# Editing a minibinder against a DUF2116 zinc-ribbon protein

The starting design was a helical minibinder of 65 residues, modelled with its second and third helices against the strands and loops of a DUF2116 family Zn-ribbon domain-containing protein. All structures and binding outcomes described here came from computation, not from experiment.

Target sequence: MKNCLECNEKIIGREDKKFCSDGCRNAYNNKINKDSTNLMRNINNKLRKNYRILSDLNPEGKGKISRTKLLSKGFDFEFFTSVLITKTGNTYYFLYDQGYRILEDDYYMLVKKEN

Starting binder sequence: PERILRRLLRALQNRPDAQRENVRHAIGVTRRLLAKPEVTDQDMVDLEDFLEIAGLAEMIPIVRQ

In silico complex, binder last:
């Protein structure tokens, strides 16, 4: 005795049947696809926002900014696309081609990578 | 350090691709360092990082003289 994966009603039919109807199968599959798309959309939105914040603050490709200023613009330090450790040993975090390095006293050096 | 920075600036300006955005930015960074009253060892480390990040790693030997 098996229950429909979508509506949880008893399934009448073969033992390999997972849904009571094509309607439930479609609804179930649409939910799964929507959840995955929403997760990626939310992460991508955070990455795009961070990128735009850095790009707007650093039009000349090298700059310095306080942590307070970045946070006031809505910057989220949890989201970046890559990390570079340079030959001098410094660590740079990148949102695509816009990056930063942690400095003293809650300041950040902003950099732009060549594509 | 001022002599090194002037040498770097000349080398950057003499590149055939000096109009590219990354080279123009490197020229700007170098000029700003030359305008400082004192250029520190940290400034030179930061310049090396900048050259690496900007795709101009071949210029780093000039900075290390």
């Amino acid at each position: 005795m098996k229950n429909c994966l979508e509506c949880n009603e008893k399934i009448i039919g073969r033992e390999d049947k997972k849904f009571c109807s094509d309607g439930c199968r479609n609804a179930y599959n649409n939910k799964i696809n929507k959840d995955s798309t929403n997760l990626m959309r939310n992460i991508n939105n955070k990455l795009r926002k961070n990128y735009r914040i850095l790009s707007d603050l650093n039009p000349e490709g090298k700059g310095k900014i306080s942590r307070t200023k970045l946070l006031s613009k809505g910057f989220d330090f949890e989201f970046f696309t890559s990390v570079l450790i340079t030959k001098t040993g410094n660590t740079y975090y990148f949102l695509y081609d816009q990056g930063y390095r942690i400095l003293e006293d809650d300041y950040y050096m902003l950099v732009k990578k060549e594509n | 350090p001022e002599r090194i920075l002037r040498r770097l600036l000349r080398a950057l300006q003499n590149r055939p691709d000096a109009q590219r955005e990354n080279v123009r930015h490197a020229i700007g960074v170098t000029r700003r360092l030359l305008a400082k009253p004192e250029v520190t060892d940290q400034d030179m480390v930061d310049l090396e990082d900048f050259l690496e990040i900007a795709g101009l790693a071949e210029m780093i030997p000039i900075v290390r003289q």

Helix 3 supplied most of the interface. Its Asp49 hydrogen-bonded to target Thr86, Thr88, Asn90 and Tyr92 and, like binder Asp46, formed a salt bridge with target Arg101. A turn further along, Glu52 and Ile53 lay against the target's strands. On helix 2, Glu21 paired with target Lys112, while Asn22 and His25 rested against target loops.

Each mutant was built from, and compared with, the best design at that point, called the baseline. Edited residues always belong to the binder.

## Arg20 to Pro and Ile53 to Gln

Arg20, in a loop, grazed target Glu114. Ile53 nestled among target Tyr92, Phe94, Val111 and Lys113 and shared a backbone hydrogen bond with Glu114. With proline and glutamine in their places, the mutant underperformed badly in silico and was discarded.

No reliable binding arrangement emerged. A polar amide probably suited the largely hydrophobic patch poorly, although proline could also have distorted the loop.

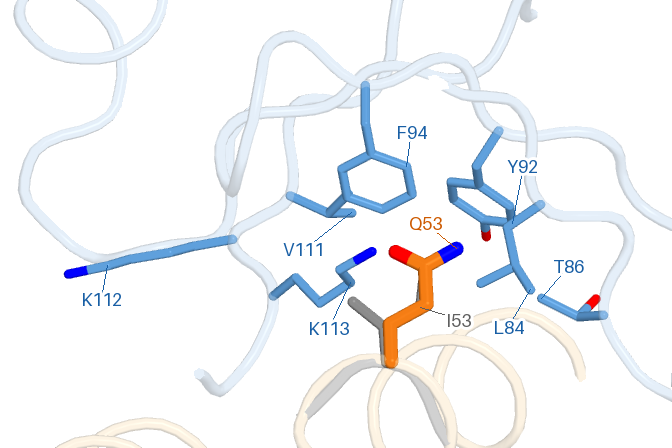
Ile53 to Gln laid onto the baseline pose, with the old side chain gray, the new one orange and target residues, including Tyr92, Phe94 and Val111, blue. Here and below, any dashes link polar atoms that lie close in one sampled model; some don't hold up in repeat predictions, and the text doesn't count them.

## Asp46 to Ser

Asp46 on helix 3 paired its negative charge with target Arg101. Serine was predicted to be tolerated, with no real gain, so the baseline kept aspartate.

Ser46 hydrogen-bonded to Arg101 and touched target Met109, which together may have made up for the lost salt bridge.

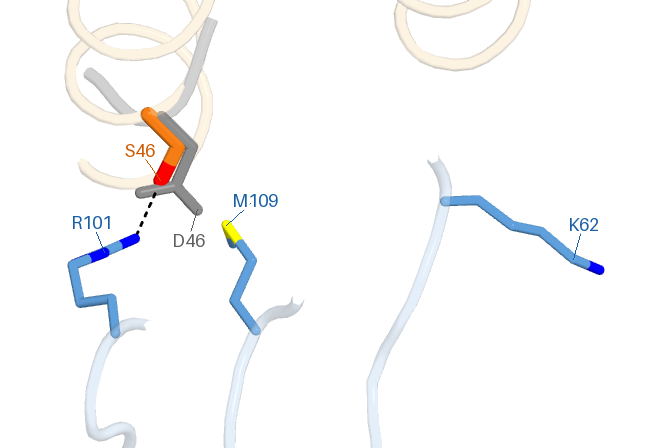
Asp46 to Ser beside target Lys62, Arg101 and Met109.

## Glu52 to Leu

Glu52 on helix 3 lay against target Thr86 and hydrogen-bonded to the backbone of target Lys87. Leucine made the modelled interaction far weaker and was rejected.

The mutant could not be placed on the target with confidence. Leucine's side chain cannot accept a hydrogen bond, so the missing link to the backbone was a plausible cause.

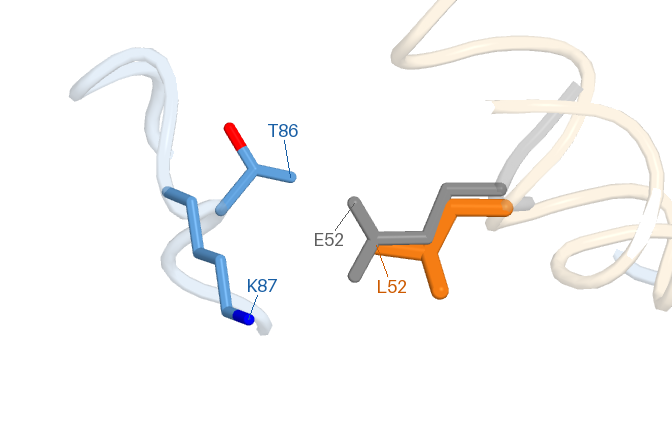
Glu52 to Leu beside target Thr86 and Lys87.

## Arg32 to Glu

Arg32 on helix 2 had no lasting contact with the target, and glutamate reversed its charge. This mutant outperformed the baseline in silico and replaced it.

Glu32 made no lasting contact either, so direct interactions did not explain the gain. A negative charge may have been more welcome near target Lys62.

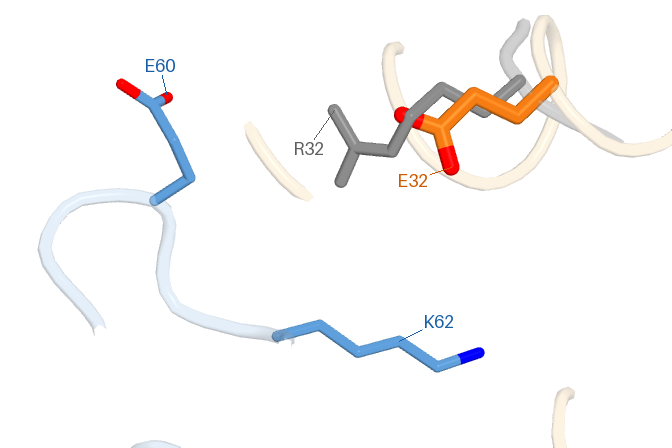
Arg32 to Glu with target Glu60 and Lys62.

## Arg64 to Gln

Arg64 sat on helix 4, away from the target. With neutral glutamine there, the modelled interaction got stronger, and the edit was carried forward.

Gln64 also stayed clear of the interface. Removing positive charge might help against a lysine-rich surface, but no contact accounted for the result.

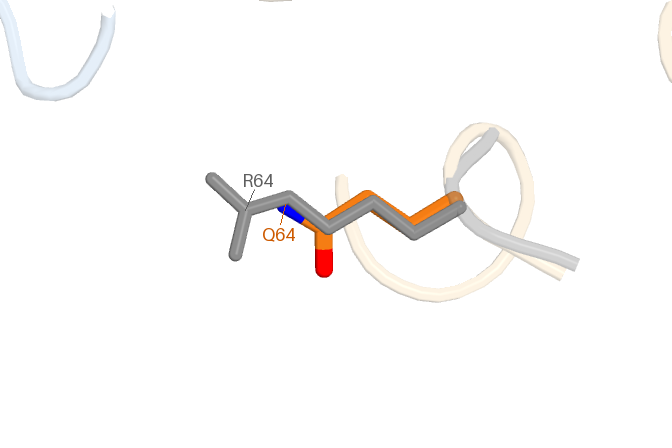
Arg64 to Gln, with no target residue near enough to be shown.

## Phe50 to His

Phe50 on helix 3 leaned against target Lys62. Histidine, a smaller and more polar ring, was predicted to be damaging and was not kept.

His50 had no persistent partner on the target. Binder Glu32 gained a salt bridge with Lys62, but binder Glu21, His25 and Val29 lost their packing against target Lys112, Glu60 and Lys62, respectively. The edit may therefore have disturbed the seating of helix 2.

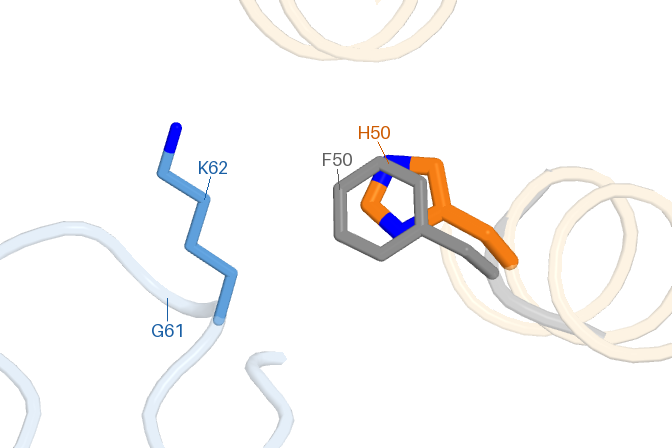
Phe50 to His near target Gly61 and Lys62.

## His25 to Phe

His25 on helix 2 rested on target loop residues Glu60 and Gly61. Phenylalanine was predicted to be advantageous and joined the baseline.

The new ring covered target Gly61 and Lys62. Binder Glu32 gained a salt bridge with Lys62, and binder Phe50 reached target Met109 and Val111, although binder Glu21, Asp46 and Asp49 each gave up some packing. A nonpolar ring probably fitted well over the exposed glycine backbone and the hydrocarbon stem of the lysine.

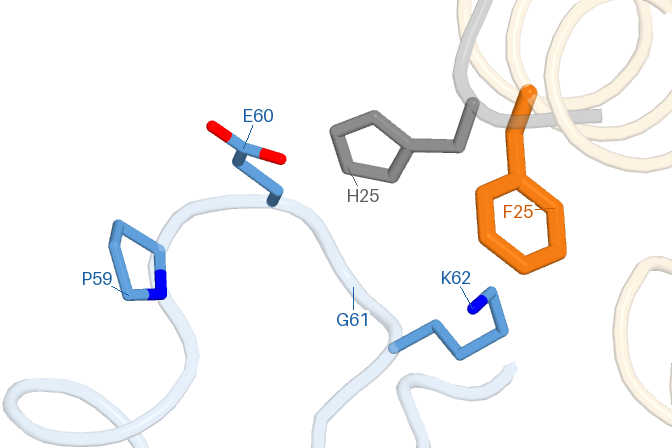
His25 to Phe beside target Pro59, Glu60, Gly61 and Lys62.

## Phe50 to Leu and Ala54 to Gln

On helix 3, Phe50 now touched target Lys62, Met109 and Val111, whereas Ala54 only brushed target Glu114. The double mutant outperformed the baseline in silico, and both edits were retained.

Leu50 made no sustained target contact, but Gln54 lay along Glu114 and hydrogen-bonded to the target backbone at Lys112 and Glu114. Glu114 also gained contact with binder Phe25, while losing a salt bridge to binder Arg20 and its backbone bond to binder Ile53. Glutamine's new hydrogen bonds were a plausible source of the gain, but this mutant could not separate the two edits.

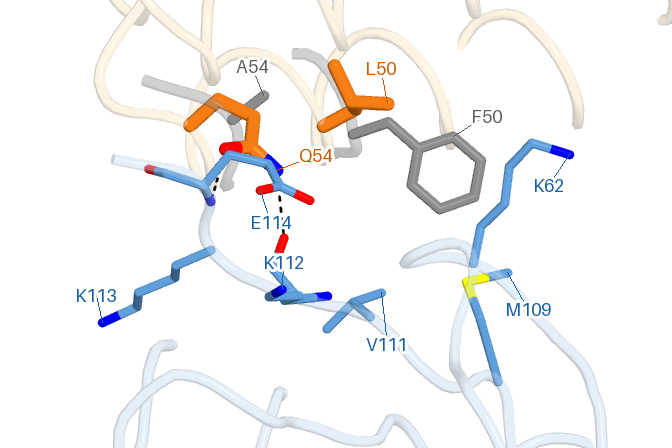
Phe50 to Leu and Ala54 to Gln, with target residues including Lys62, Met109, Lys112 and Glu114.

## Asp46 to Ser on the updated baseline

Asp46 still formed its salt bridge with target Arg101 when serine was tried again. This time the modelled interaction got weaker, and aspartate stayed.

Ser46 hydrogen-bonded to Arg101 as before but lacked the contact with target Met109 that may have compensated earlier. An edit's predicted effect can thus depend on the sequence around it.

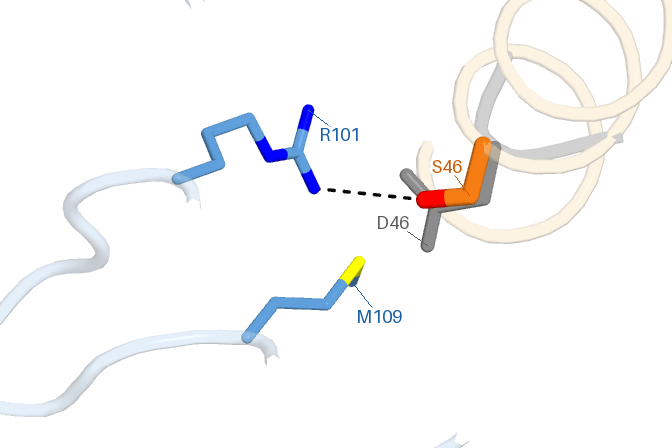
Asp46 to Ser with target Arg101 and Met109.

## Ala57 to Arg

Ala57 on helix 4 made only glancing contact with target Lys87. The arginine mutant performed about as well as the baseline in silico and was not adopted.

Arg57 brought its positive charge close to that of Lys87. Both side chains are long and flexible, which may have softened any repulsion.

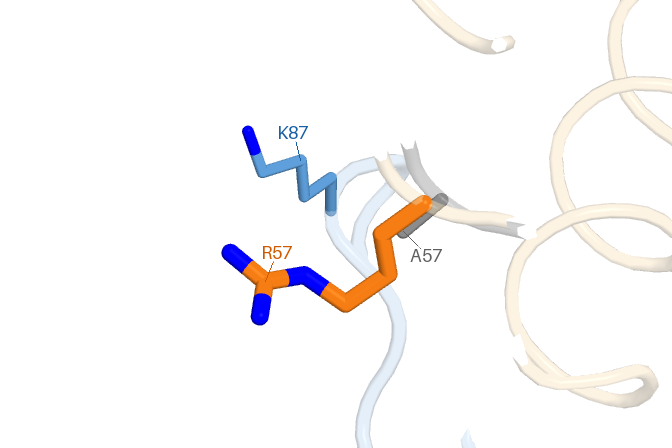
Ala57 to Arg near target Lys87.

## Glu52 to Ile

Glu52 still lay on target Thr86 and bonded to the backbone of target Lys87. Isoleucine was predicted to be severely damaging, and the baseline stood.

Ile52 touched both target residues but made no hydrogen bond. Together with the leucine result, this suggested that nonpolar contact could not substitute for glutamate's polar tip.

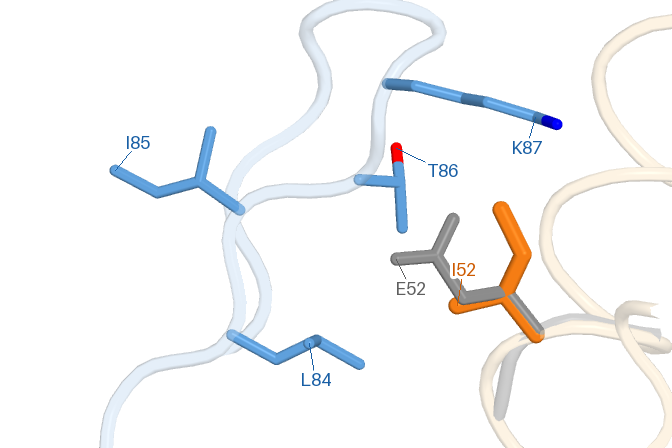
Glu52 to Ile alongside target Leu84, Ile85, Thr86 and Lys87.

## Ile53 to Tyr

Ile53 occupied the patch formed by target Tyr92, Phe94, Val111 and Lys113. With tyrosine there, the mutant underperformed by a wide margin in silico and was set aside.

The prediction gave no dependable complex. The large ring and its hydroxyl were probably a poor match for a site that accommodated a compact aliphatic group.

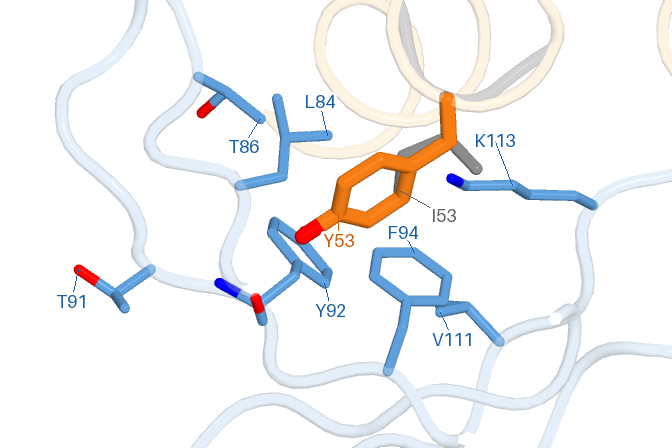
Ile53 to Tyr overlaid on the baseline pose, among target residues including Tyr92, Phe94, Val111 and Lys113.

## Asp49 to Gly and Gln54 to Ile

Asp49 linked target Thr86, Thr88, Asn90, Tyr92 and Arg101, while Gln54 held the target backbone at Lys112 and Glu114. Replacing them with glycine and isoleucine made the modelled interaction far weaker, and neither edit was kept.

The binder's position became uncertain. Both edits removed hydrogen-bonding side chains, and glycine might also have loosened helix 3, so the loss could not be assigned to either alone.

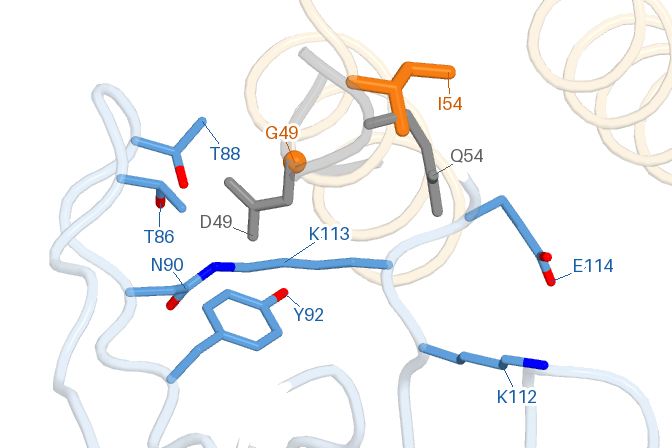
Asp49 to Gly and Gln54 to Ile superimposed on the baseline pose, with target residues including Thr86, Thr88, Tyr92, Lys112 and Glu114.

## Ile53 to Gln and Ile60 to Arg

Ile53 sat in its hydrophobic patch, and binder Ile60 on helix 4 skimmed target Lys87. This pair of edits was predicted to be highly damaging and was dropped.

Again no convincing arrangement was found. Arg60 might have repelled Lys87, but every mutant lacking Ile53 had fared similarly, making that loss the likelier cause.

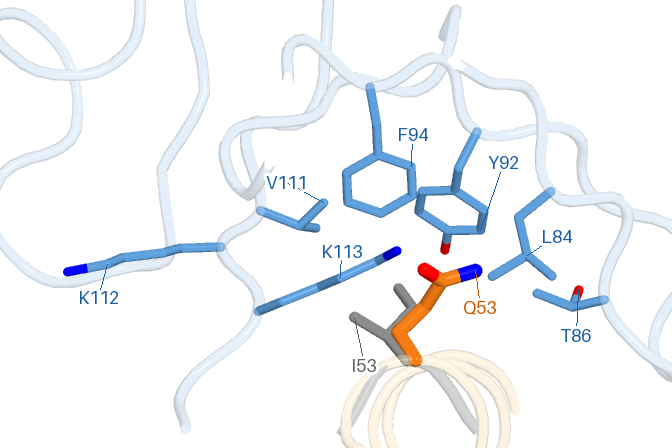
Ile53 to Gln placed on the baseline pose, near target residues including Leu84, Tyr92, Phe94 and Val111.

## Asp46 to Ala

Alanine removed the carboxylate through which Asp46 paired with target Arg101. The mutant underperformed in silico, leaving the baseline unchanged.

Ala46 did not engage the target. Binder Asp49 also lost its salt bridge to Arg101, and binder Ile53 lost contact with target Val111. Asp46 may therefore have helped to position the arginine and seat helix 3.

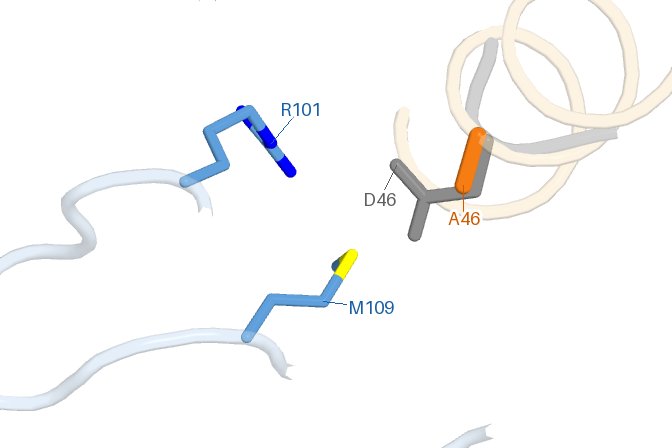
Asp46 to Ala near target Arg101 and Met109.

## Val45 to Tyr

Val45 on helix 3 rested against target Thr88. The much larger tyrosine left the modelled interaction essentially unchanged, and valine was retained.

Tyr45 scarcely reached Thr88, while binder Asp49 regained packing there. This position at the rim probably had room for extra bulk but little use for it.

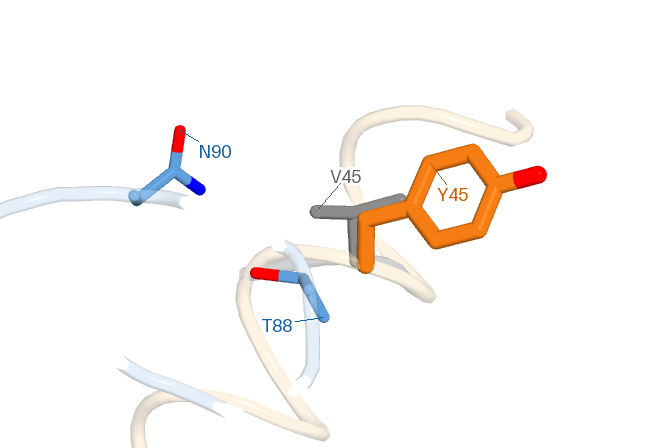
Val45 to Tyr beside target Thr88 and Asn90.

## Glu21 to Phe

Glu21 on helix 2 now touched target Asn115 and sat near the like charge of target Glu114. With phenylalanine, the modelled interaction became much weaker, so the edit was rejected.

Phe21 still touched Asn115, and the apparent repulsion was gone, so the contacts did not explain the loss. An exposed hydrophobic ring or a reduced attraction to the target's lysines may have contributed.

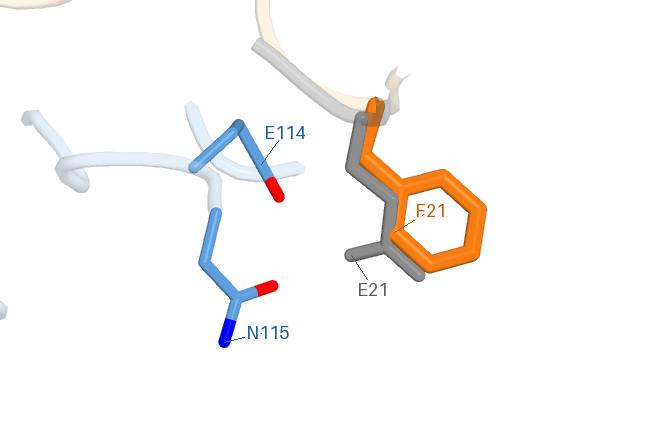
Glu21 to Phe with target Glu114 and Asn115.

## Gln54 to Ser

Gln54 lay along target Glu114 and hydrogen-bonded to the backbone there and at target Lys112. Shortening it to serine was predicted to be damaging, and glutamine remained.

Ser54 made only faint contact with Glu114, and binder Phe25 lost its packing there. A restored salt bridge from binder Glu21 to target Lys112 and new packing by binder Asp46 and Leu50 did not make up the difference. Serine was probably too short to reach the backbone, supporting a role for Gln54 in the earlier paired edit.

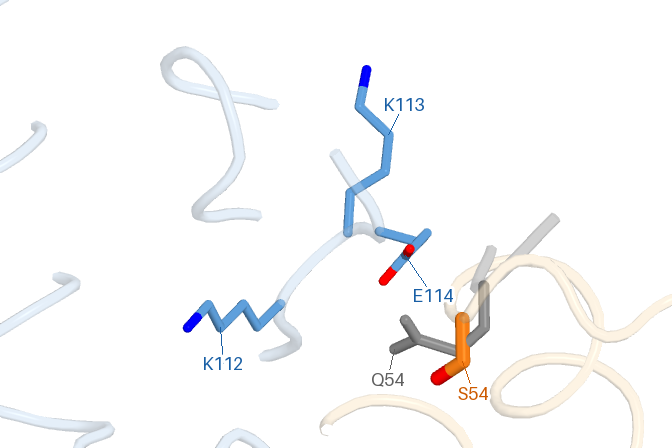
Gln54 to Ser beside target Lys112, Lys113 and Glu114.

## The final design

The best design combined Arg32 to Glu, Arg64 to Gln, His25 to Phe, Phe50 to Leu and Ala54 to Gln. It far outperformed the starting design in silico, and its interface was predicted with confidence.

Final binder sequence: PERILRRLLRALQNRPDAQRENVRFAIGVTRELLAKPEVTDQDMVDLEDLLEIQGLAEMIPIVQQ

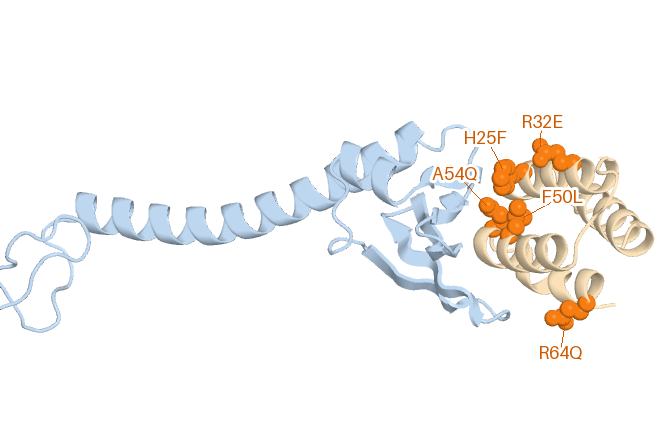
The whole final complex, with the target pale blue, the binder pale orange and the side chains that differ from the start as orange spheres.

## What this target wants from a binder

The predictions favor a helix 3 with a compact hydrophobic anchor flanked by polar groups. Isoleucine at binder position 53 fits against target Tyr92, Phe94 and Val111, while glutamate at 52 and glutamine at 54 reach the target backbone. Aspartates at 46 and 49 meet target Arg101. Asp49 also ties into the target's polar side chains, although it was never edited alone.

On helix 2, the predictions favor phenylalanine at 25 over target Gly61 and Lys62, with glutamate at 21 and 32. Glutamine is preferred to arginine at binder position 64, while positions 45 and 57 appear more permissive.

The changes predicted to be worth avoiding are polar or bulky replacements at 53, aliphatic residues at 52, phenylalanine at 21, histidine at 50, a short side chain at 54 and removal of the negative charges facing target Arg101.